# Redesigning a minibinder, swap by swap

Our target was the bacterial PTS system beta-glucoside-specific EIIBCA component, possibly just one domain of it.

Target sequence: MNHSELAKQLLPAIGGEANIAGLTHCATRLRFTLKDESLADEATVKAIKGVLGVARSGGQFQVIIGPEVPKAYVRR

Starting binder: SVRALKREYKAKLRLLYEQGNKKAIVQARDDMKVLKEVESEERKMMLLTALIIDLMAFLAGDDGGMPDNINVSDDQERAMFEQIVADLDAQ

Here is the predicted structure of the unmutated complex.
């Protein structure tokens, strides 16, 4: 998956790099802590190729990019 | 199939509920809003697969940076878990 292309489209849609207070990720989603959540255009983010959905939970703006379902997902 | 994925999702979520993992239940509640909006069976399968993988991360102790217990009582946790299961069964 080309994460560079995703980042190019994602940054403007969430208010730019200046709006990011924190970023983490897990296996299937990017988890942003944003300074101003109203600057995140959920509809635009949902339209980006590779985005399965957008969730807001626990003070995070979350971009679900999709499963890595390799045979080794049981690795724990 | 979506039915098989829903069954796997419920099984993982029940384990988390039995462990008292409120962060996982809150995440799942919010994820159900996303899942309800998806109409394509193919996209729903992809989303459910991603959600199951994240539940497995919670089972392994990864809290995803979620805040510690955000004023969720045991009664509220139970209500959320039961609603998530009911929503999955209705779909």
């Amino acid at each position: 998956m080309n994460h560079s292309e995703l980042a190019k489209q994602l940054l403007p849609a969430i208010g730019g790099e200046a709006n990011i207070a924190g970023l983490t990720h897990c296996a299937t989603r990017l988890r942003f802590t944003l300074k101003d959540e109203s600057l995140a255009d959920e509809a635009t983010v949902k339209a980006i190729k590779g985005v399965l959905g957008v969730a807001r939970s626990g003070g995070q703006f979350q971009v679900i990019i999709g499963p890595e379902v390799p045979k080794a997902y049981v690795r724990r | 199939s979506v039915r098989a994925l829903k069954r796997e999702y419920k099984a993982k979520l029940r384990l988390l509920y039995e462990q008292g993992n409120k962060k996982a239940i809150v995440q799942a509640r919010d994820d159900m809003k996303v899942l309800k909006e998806v109409e394509s069976e193919e996209r729903k399968m992809m989303l459910l697969t991603a959600l199951i993988i994240d539940l497995m991360a919670f089972l392994a102790g990864d809290d995803g940076g979620m805040p510690d217990n955000i004023n969720v009582s045991d009664d509220q946790e139970r209500a959320m878990f039961e609603q998530i299961v009911a929503d999955l069964d209705a779909q």

Every structure and outcome here was predicted by computer, and none was measured.

## 1. Position 66

We begin in the binder's loop, with methionine 66 to tyrosine. The verdict was improved predicted binding, and this became the working design. Met66 had rested against the target's Ser57 and Gly58. Tyrosine kept that packing and added hydrogen bonds to Ser57 and the Gly58 backbone, so a ring with a polar tip seemed to suit this patch.

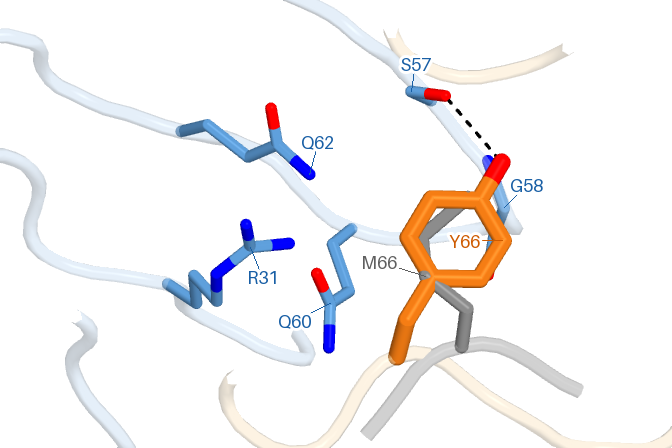
Methionine 66 to tyrosine, with the old side chain gray, the new one orange, and target residues including Ser57 and Gly58 blue. The close-ups each come from a single predicted structure, whose polar contacts are dashed; the discussion ignores those that don't recur across predictions.

## 2. Positions 54 and 64

Aspartate 54 to glutamate, in helix 3, and glycine 64 to leucine, in the loop, were predicted to make the design bind worse. Glu54 gained a salt bridge to target Arg31 but lost a hydrogen bond to the target's Thr28 backbone. Leu64 touched target Cys26, and its backbone bond moved from target Thr24 to Arg31. Perhaps the shorter acid or glycine's flexibility mattered more than the added contacts.

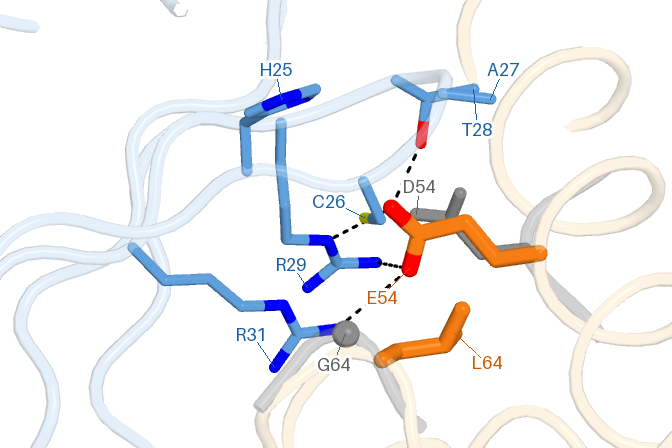
Aspartate 54 to glutamate and glycine 64 to leucine, near target Cys26, Thr28 and Arg31.

## 3. Positions 30 and 47

Aspartate 30 to asparagine, in helix 2, and leucine 47 to glutamine, in helix 3, strongly disfavored the modelled complex. No reliable binding arrangement emerged. Asp30 had hydrogen-bonded to target Ser57, and Leu47 had leaned on target Ile64. Making a greasy contact polar may have hurt, as may removing the charge.

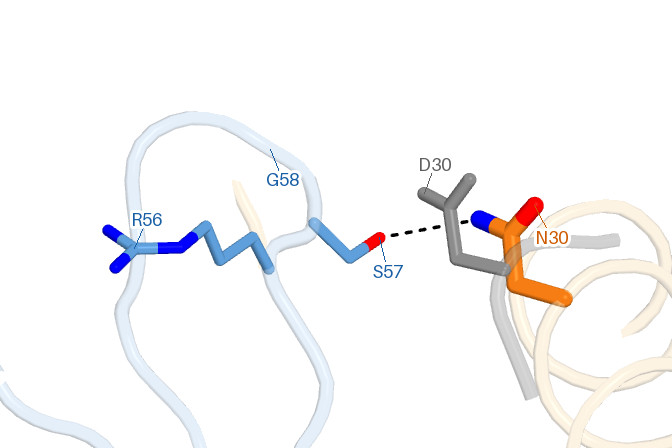
Aspartate 30 to asparagine, beside target Arg56, Ser57 and Gly58.

## 4. Positions 6, 51 and 65

Next came lysine 6 to leucine, leucine 51 to phenylalanine and glycine 65 to tyrosine. The computed verdict was improved binding, and all three joined the working design. In helix 3, Phe51 settled against target Arg29, which leucine had only grazed. In the loop, Tyr65 kept the backbone bond to target Gln60 and added packing against target Cys26 and Arg31. Aromatic rings often lie well against arginine, which may explain the gain. Position 6, in helix 1, made no lasting contact either way.

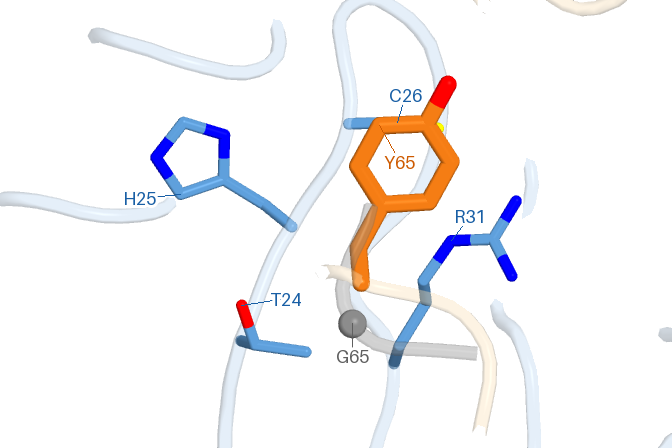
Glycine 65 to tyrosine, near target Cys26 and Arg31.

## 5. Position 19

Glutamine 19 to lysine, in helix 1, made for a weaker predicted binder. Neither residue held a contact with the target. Elsewhere, Phe51 shifted from target Arg29 to Ile64, and Tyr65 lost its packing. The contacts did not explain how this swap reached those binder rings.

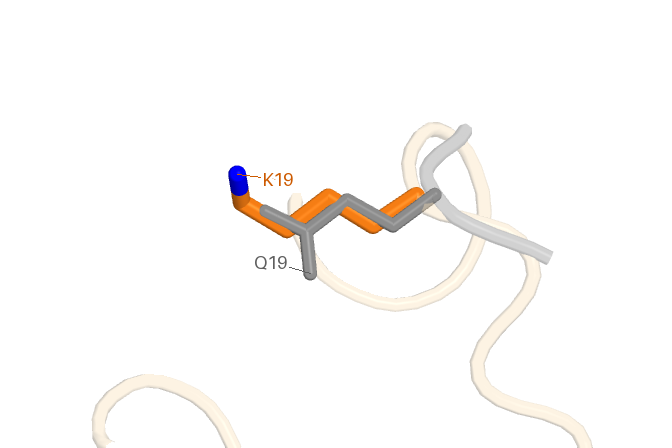
Glutamine 19 to lysine, with no target residue close enough to draw.

## 6. Positions 27, 65 and 66

Together, glutamine 27 to tyrosine, tyrosine 65 to histidine and tyrosine 66 to glutamine were predicted to disfavor complex formation heavily. In helix 2, position 27 traded hydrogen bonds with target Arg31 and Gln62 for one with Arg29. His65 turned toward target Thr24 and His25, while Gln66 left target Ser57 and Gly58 for Arg31. The new hydrogen bonds apparently could not replace what was lost.

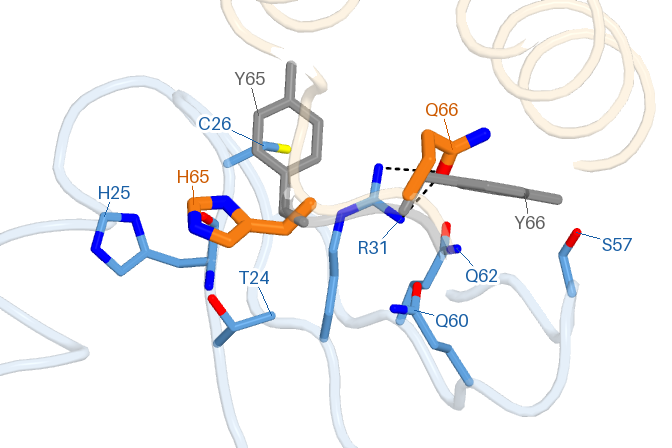
Tyrosine 65 to histidine and tyrosine 66 to glutamine, near target Thr24, His25, Arg31 and Ser57.

## 7. Positions 66 and 67

For tyrosine 66 to histidine with proline 67 to histidine, the verdict was greatly reduced predicted binding. His66 also abandoned target Ser57 and Gly58 for Arg31. His67 reached target Gly58, whereas proline had touched Gln60. Losing either tyrosine's reach or proline's stiffness could have unsettled the loop.

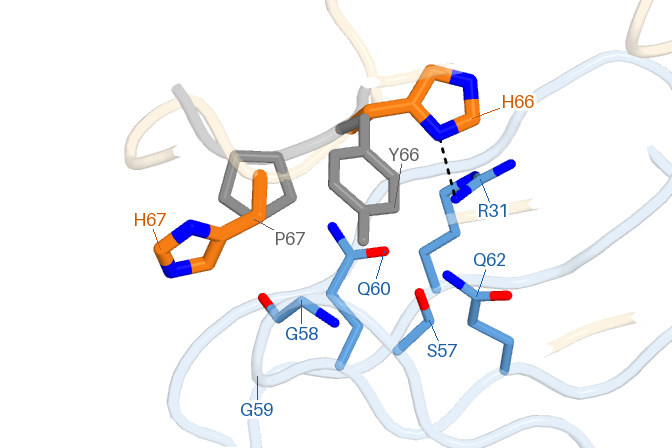
Tyrosine 66 and proline 67 to histidine, near target Arg31, Ser57, Gly58 and Gln60.

## 8. Positions 51, 65 and 66

Phenylalanine 51 to leucine, tyrosine 65 to glycine and tyrosine 66 to methionine made the design bind worse in the prediction. This restored the starting binder except for Leu6. The ring contacts with target Cys26, Arg29 and Arg31 disappeared, and Met66 merely brushed the surface. We can infer that the rings, as a group, supplied something Leu6 alone could not.

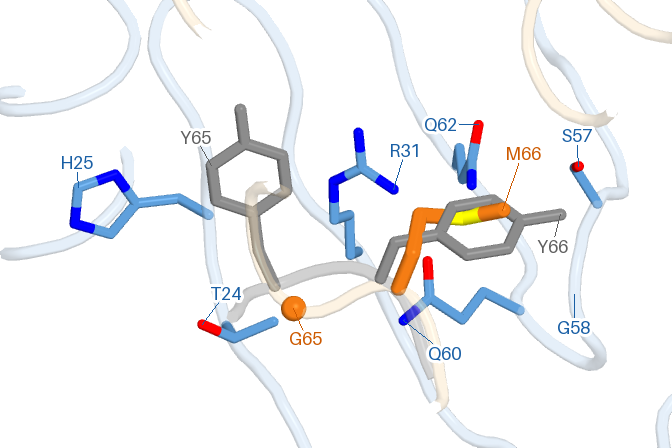
Tyrosine 65 to glycine and tyrosine 66 to methionine, near target Arg31, Ser57 and Gln60.

## 9. Positions 37, 47 and 67

Glutamate 37 to methionine, leucine 47 to glutamate and proline 67 to isoleucine worked strongly against the predicted complex. The binder could not be placed with confidence. Glu37, in helix 2, had paired with target Lys46, Leu47 had nestled against target Leu52 and Ile64, and Pro67 had met target Gln60. Burying a charge at position 47 was a plausible cause, though not an isolated one.

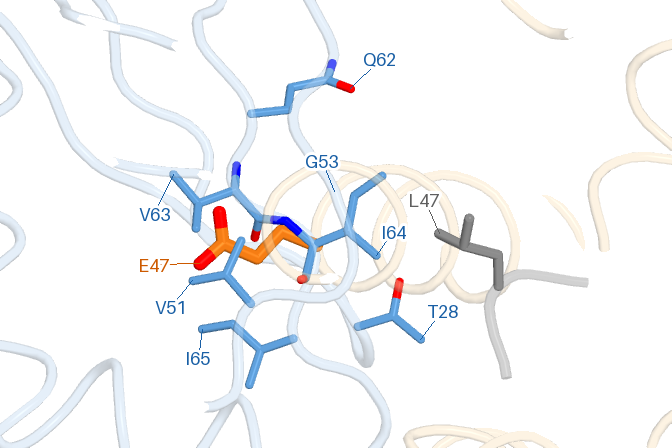
Leucine 47 to glutamate, laid onto the earlier design's pose near target Ile64.

## 10. Position 31

The verdict on aspartate 31 to leucine, in helix 2, was sharply reduced predicted binding. No dependable complex remained. Asp31 had formed a salt bridge with target Arg29, which leucine, similar in shape but uncharged, cannot make. Because this swap came alone, it gave us particularly clear evidence for keeping Asp31.

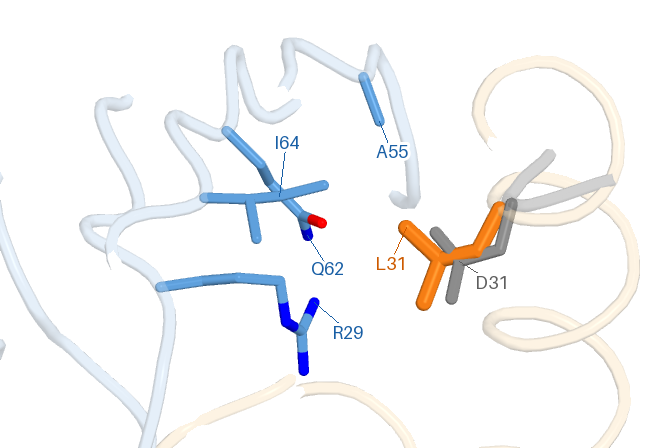
Aspartate 31 to leucine, near target Arg29 and Gln62.

## 11. Positions 51, 65 and 66

Phenylalanine 51 to valine, tyrosine 65 to phenylalanine and tyrosine 66 to proline were expected to make the design bind far worse. Val51 scarcely reached target Arg29. Phe65 still touched target Arg31 but lost Cys26 and the bond to Gln60. Pro66 lay against target Gln60 and, having no hydrogen-bond donor, gave up tyrosine's bonds. These losses probably added up.

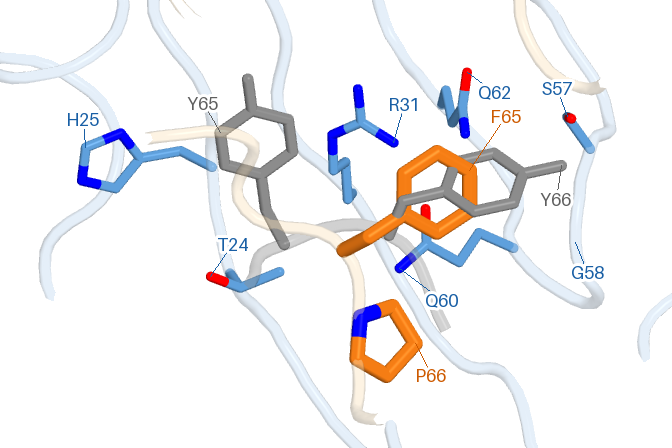
Tyrosine 65 to phenylalanine and tyrosine 66 to proline, near target Arg31, Ser57 and Gln60.

## 12. Positions 27 and 34

In helix 2, glutamine 27 to phenylalanine and valine 34 to phenylalanine strongly disfavored complex formation in the model. No convincing fit was found. Gln27 had hydrogen-bonded to target Arg31 and Gln62, and Val34 had sat against target Ala55. Phenylalanine cannot supply those bonds, and may have been too bulky for either site.

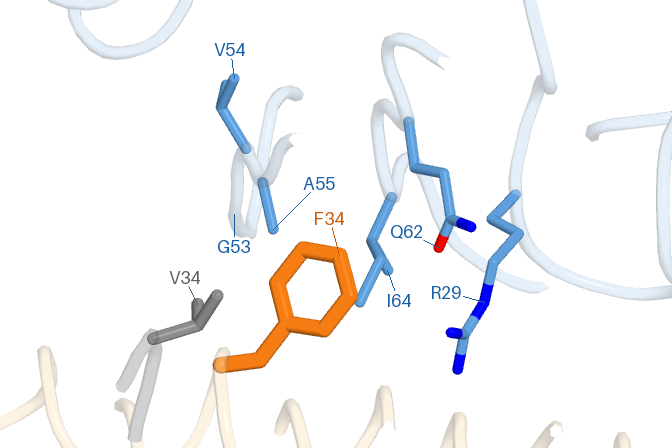
Valine 34 to phenylalanine, near target Gly53, Ala55 and Ile64.

## 13. Positions 37 and 54

On glutamate 37 to alanine with aspartate 54 to phenylalanine, the computed verdict was much weaker binding. The binder's placement was again uncertain. The swaps removed the acids that paired with target Lys46 and Arg29, along with a hydrogen-bond partner for target Thr28. This step alone could not tell us which loss mattered.

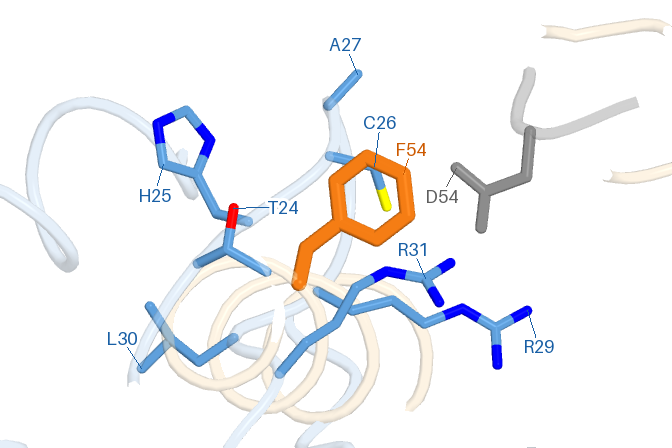
Aspartate 54 to phenylalanine, laid onto the earlier design's pose near target Cys26, Arg29 and Arg31.

## 14. Positions 37, 47 and 50

With glutamate 37 to alanine, leucine 47 to methionine and alanine 50 to proline, the variant was predicted to bind about as well as the working design, which stayed in place. The bridge to target Lys46 vanished, but Met47 preserved the packing against target Leu52 and Ile64. Pro50, in helix 3, kept target Thr28 and added Ile64. Unless those swaps compensated, Glu37 was dispensable, which pointed to position 54 in the previous step.

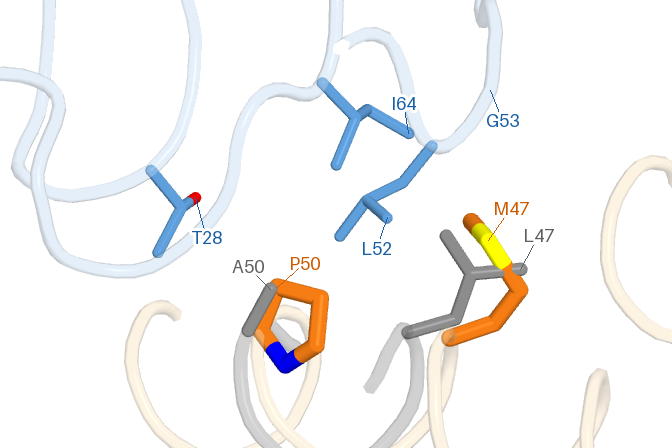
Leucine 47 to methionine and alanine 50 to proline, near target Thr28, Leu52 and Ile64.

## 15. Positions 65 and 82

Tyrosine 65 to tryptophan with glutamate 82 to aspartate favored the predicted complex, and both entered the working design. Trp65 kept tyrosine's contacts and extended to target His25. The binder's Asp54 also gained a bridge to target Arg31, and its Asp30 touched target Arg56. Position 82, in helix 4, had no persistent contact before or after, so the larger ring was the likelier contributor.

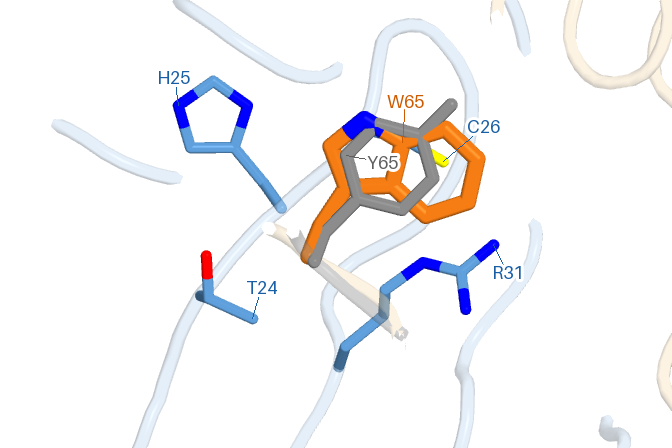
Tyrosine 65 to tryptophan, beside target His25, Cys26 and Arg31.

## 16. Positions 37, 54 and 67

For glutamate 37 to aspartate, aspartate 54 to tryptophan and proline 67 to serine, the verdict was a large drop in predicted binding. Asp37 still paired with target Lys46. Trp54, however, touched only target Cys26, losing Thr28 and both arginine bridges. Ser67 and the Trp65 backbone both let go of target Gln60. Removing Asp54 again looked costly, though the loop may have shared the blame.

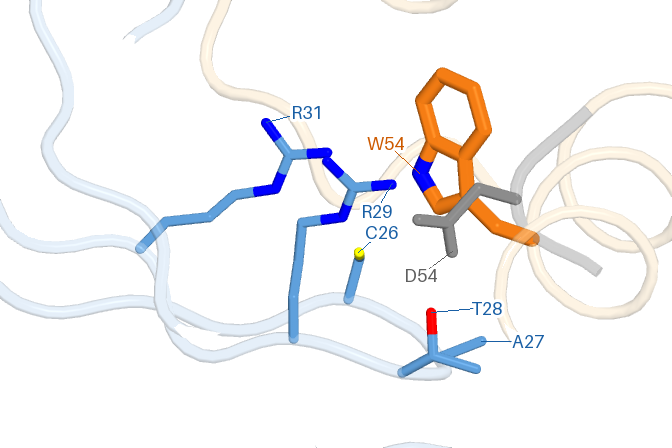
Aspartate 54 to tryptophan, near target Cys26, Thr28, Arg29 and Arg31.

## What this target wants

The best design came from step 15 and carried Leu6, Phe51, Trp65, Tyr66 and Asp82. It was predicted to bind far better than the start, with a confidently modelled interface.

Final binder: SVRALLREYKAKLRLLYEQGNKKAIVQARDDMKVLKEVESEERKMMLLTAFIIDLMAFLAGDDGWYPDNINVSDDQERAMFDQIVADLDAQ

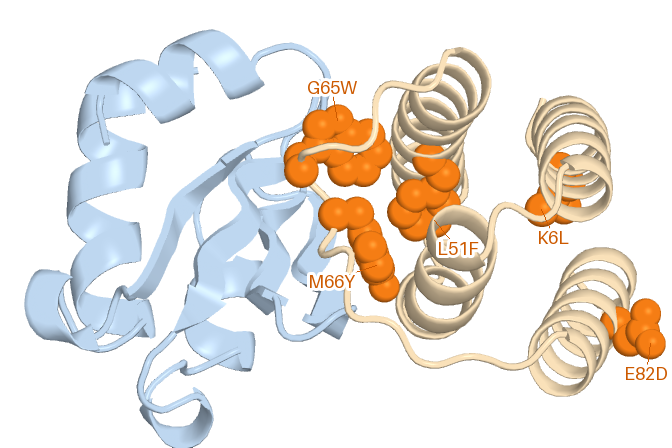
The final complex, with the target pale blue, the binder pale orange, and side chains that differ from the start as orange spheres.

So what should you take home? The predictions favored aspartates at binder positions 31 and 54, facing the target's arginines. They also favored aromatic rings: Phe51 against target Arg29, Trp65 across target His25, Cys26 and Arg31, and Tyr66 hydrogen-bonding to target Ser57 and Gly58. Of these, only Asp31 and Tyr66 were tested by single swaps.

The combined swaps supported a hydrophobic residue at binder position 47, against target Leu52 and Ile64, and keeping the binder's polar Gln27 and Asp30, compact Val34 and rigid Pro67. The predictions argued against losing the acid at 31, enlarging 54, making 47 polar, putting rings at 27 or 34, and replacing Tyr66.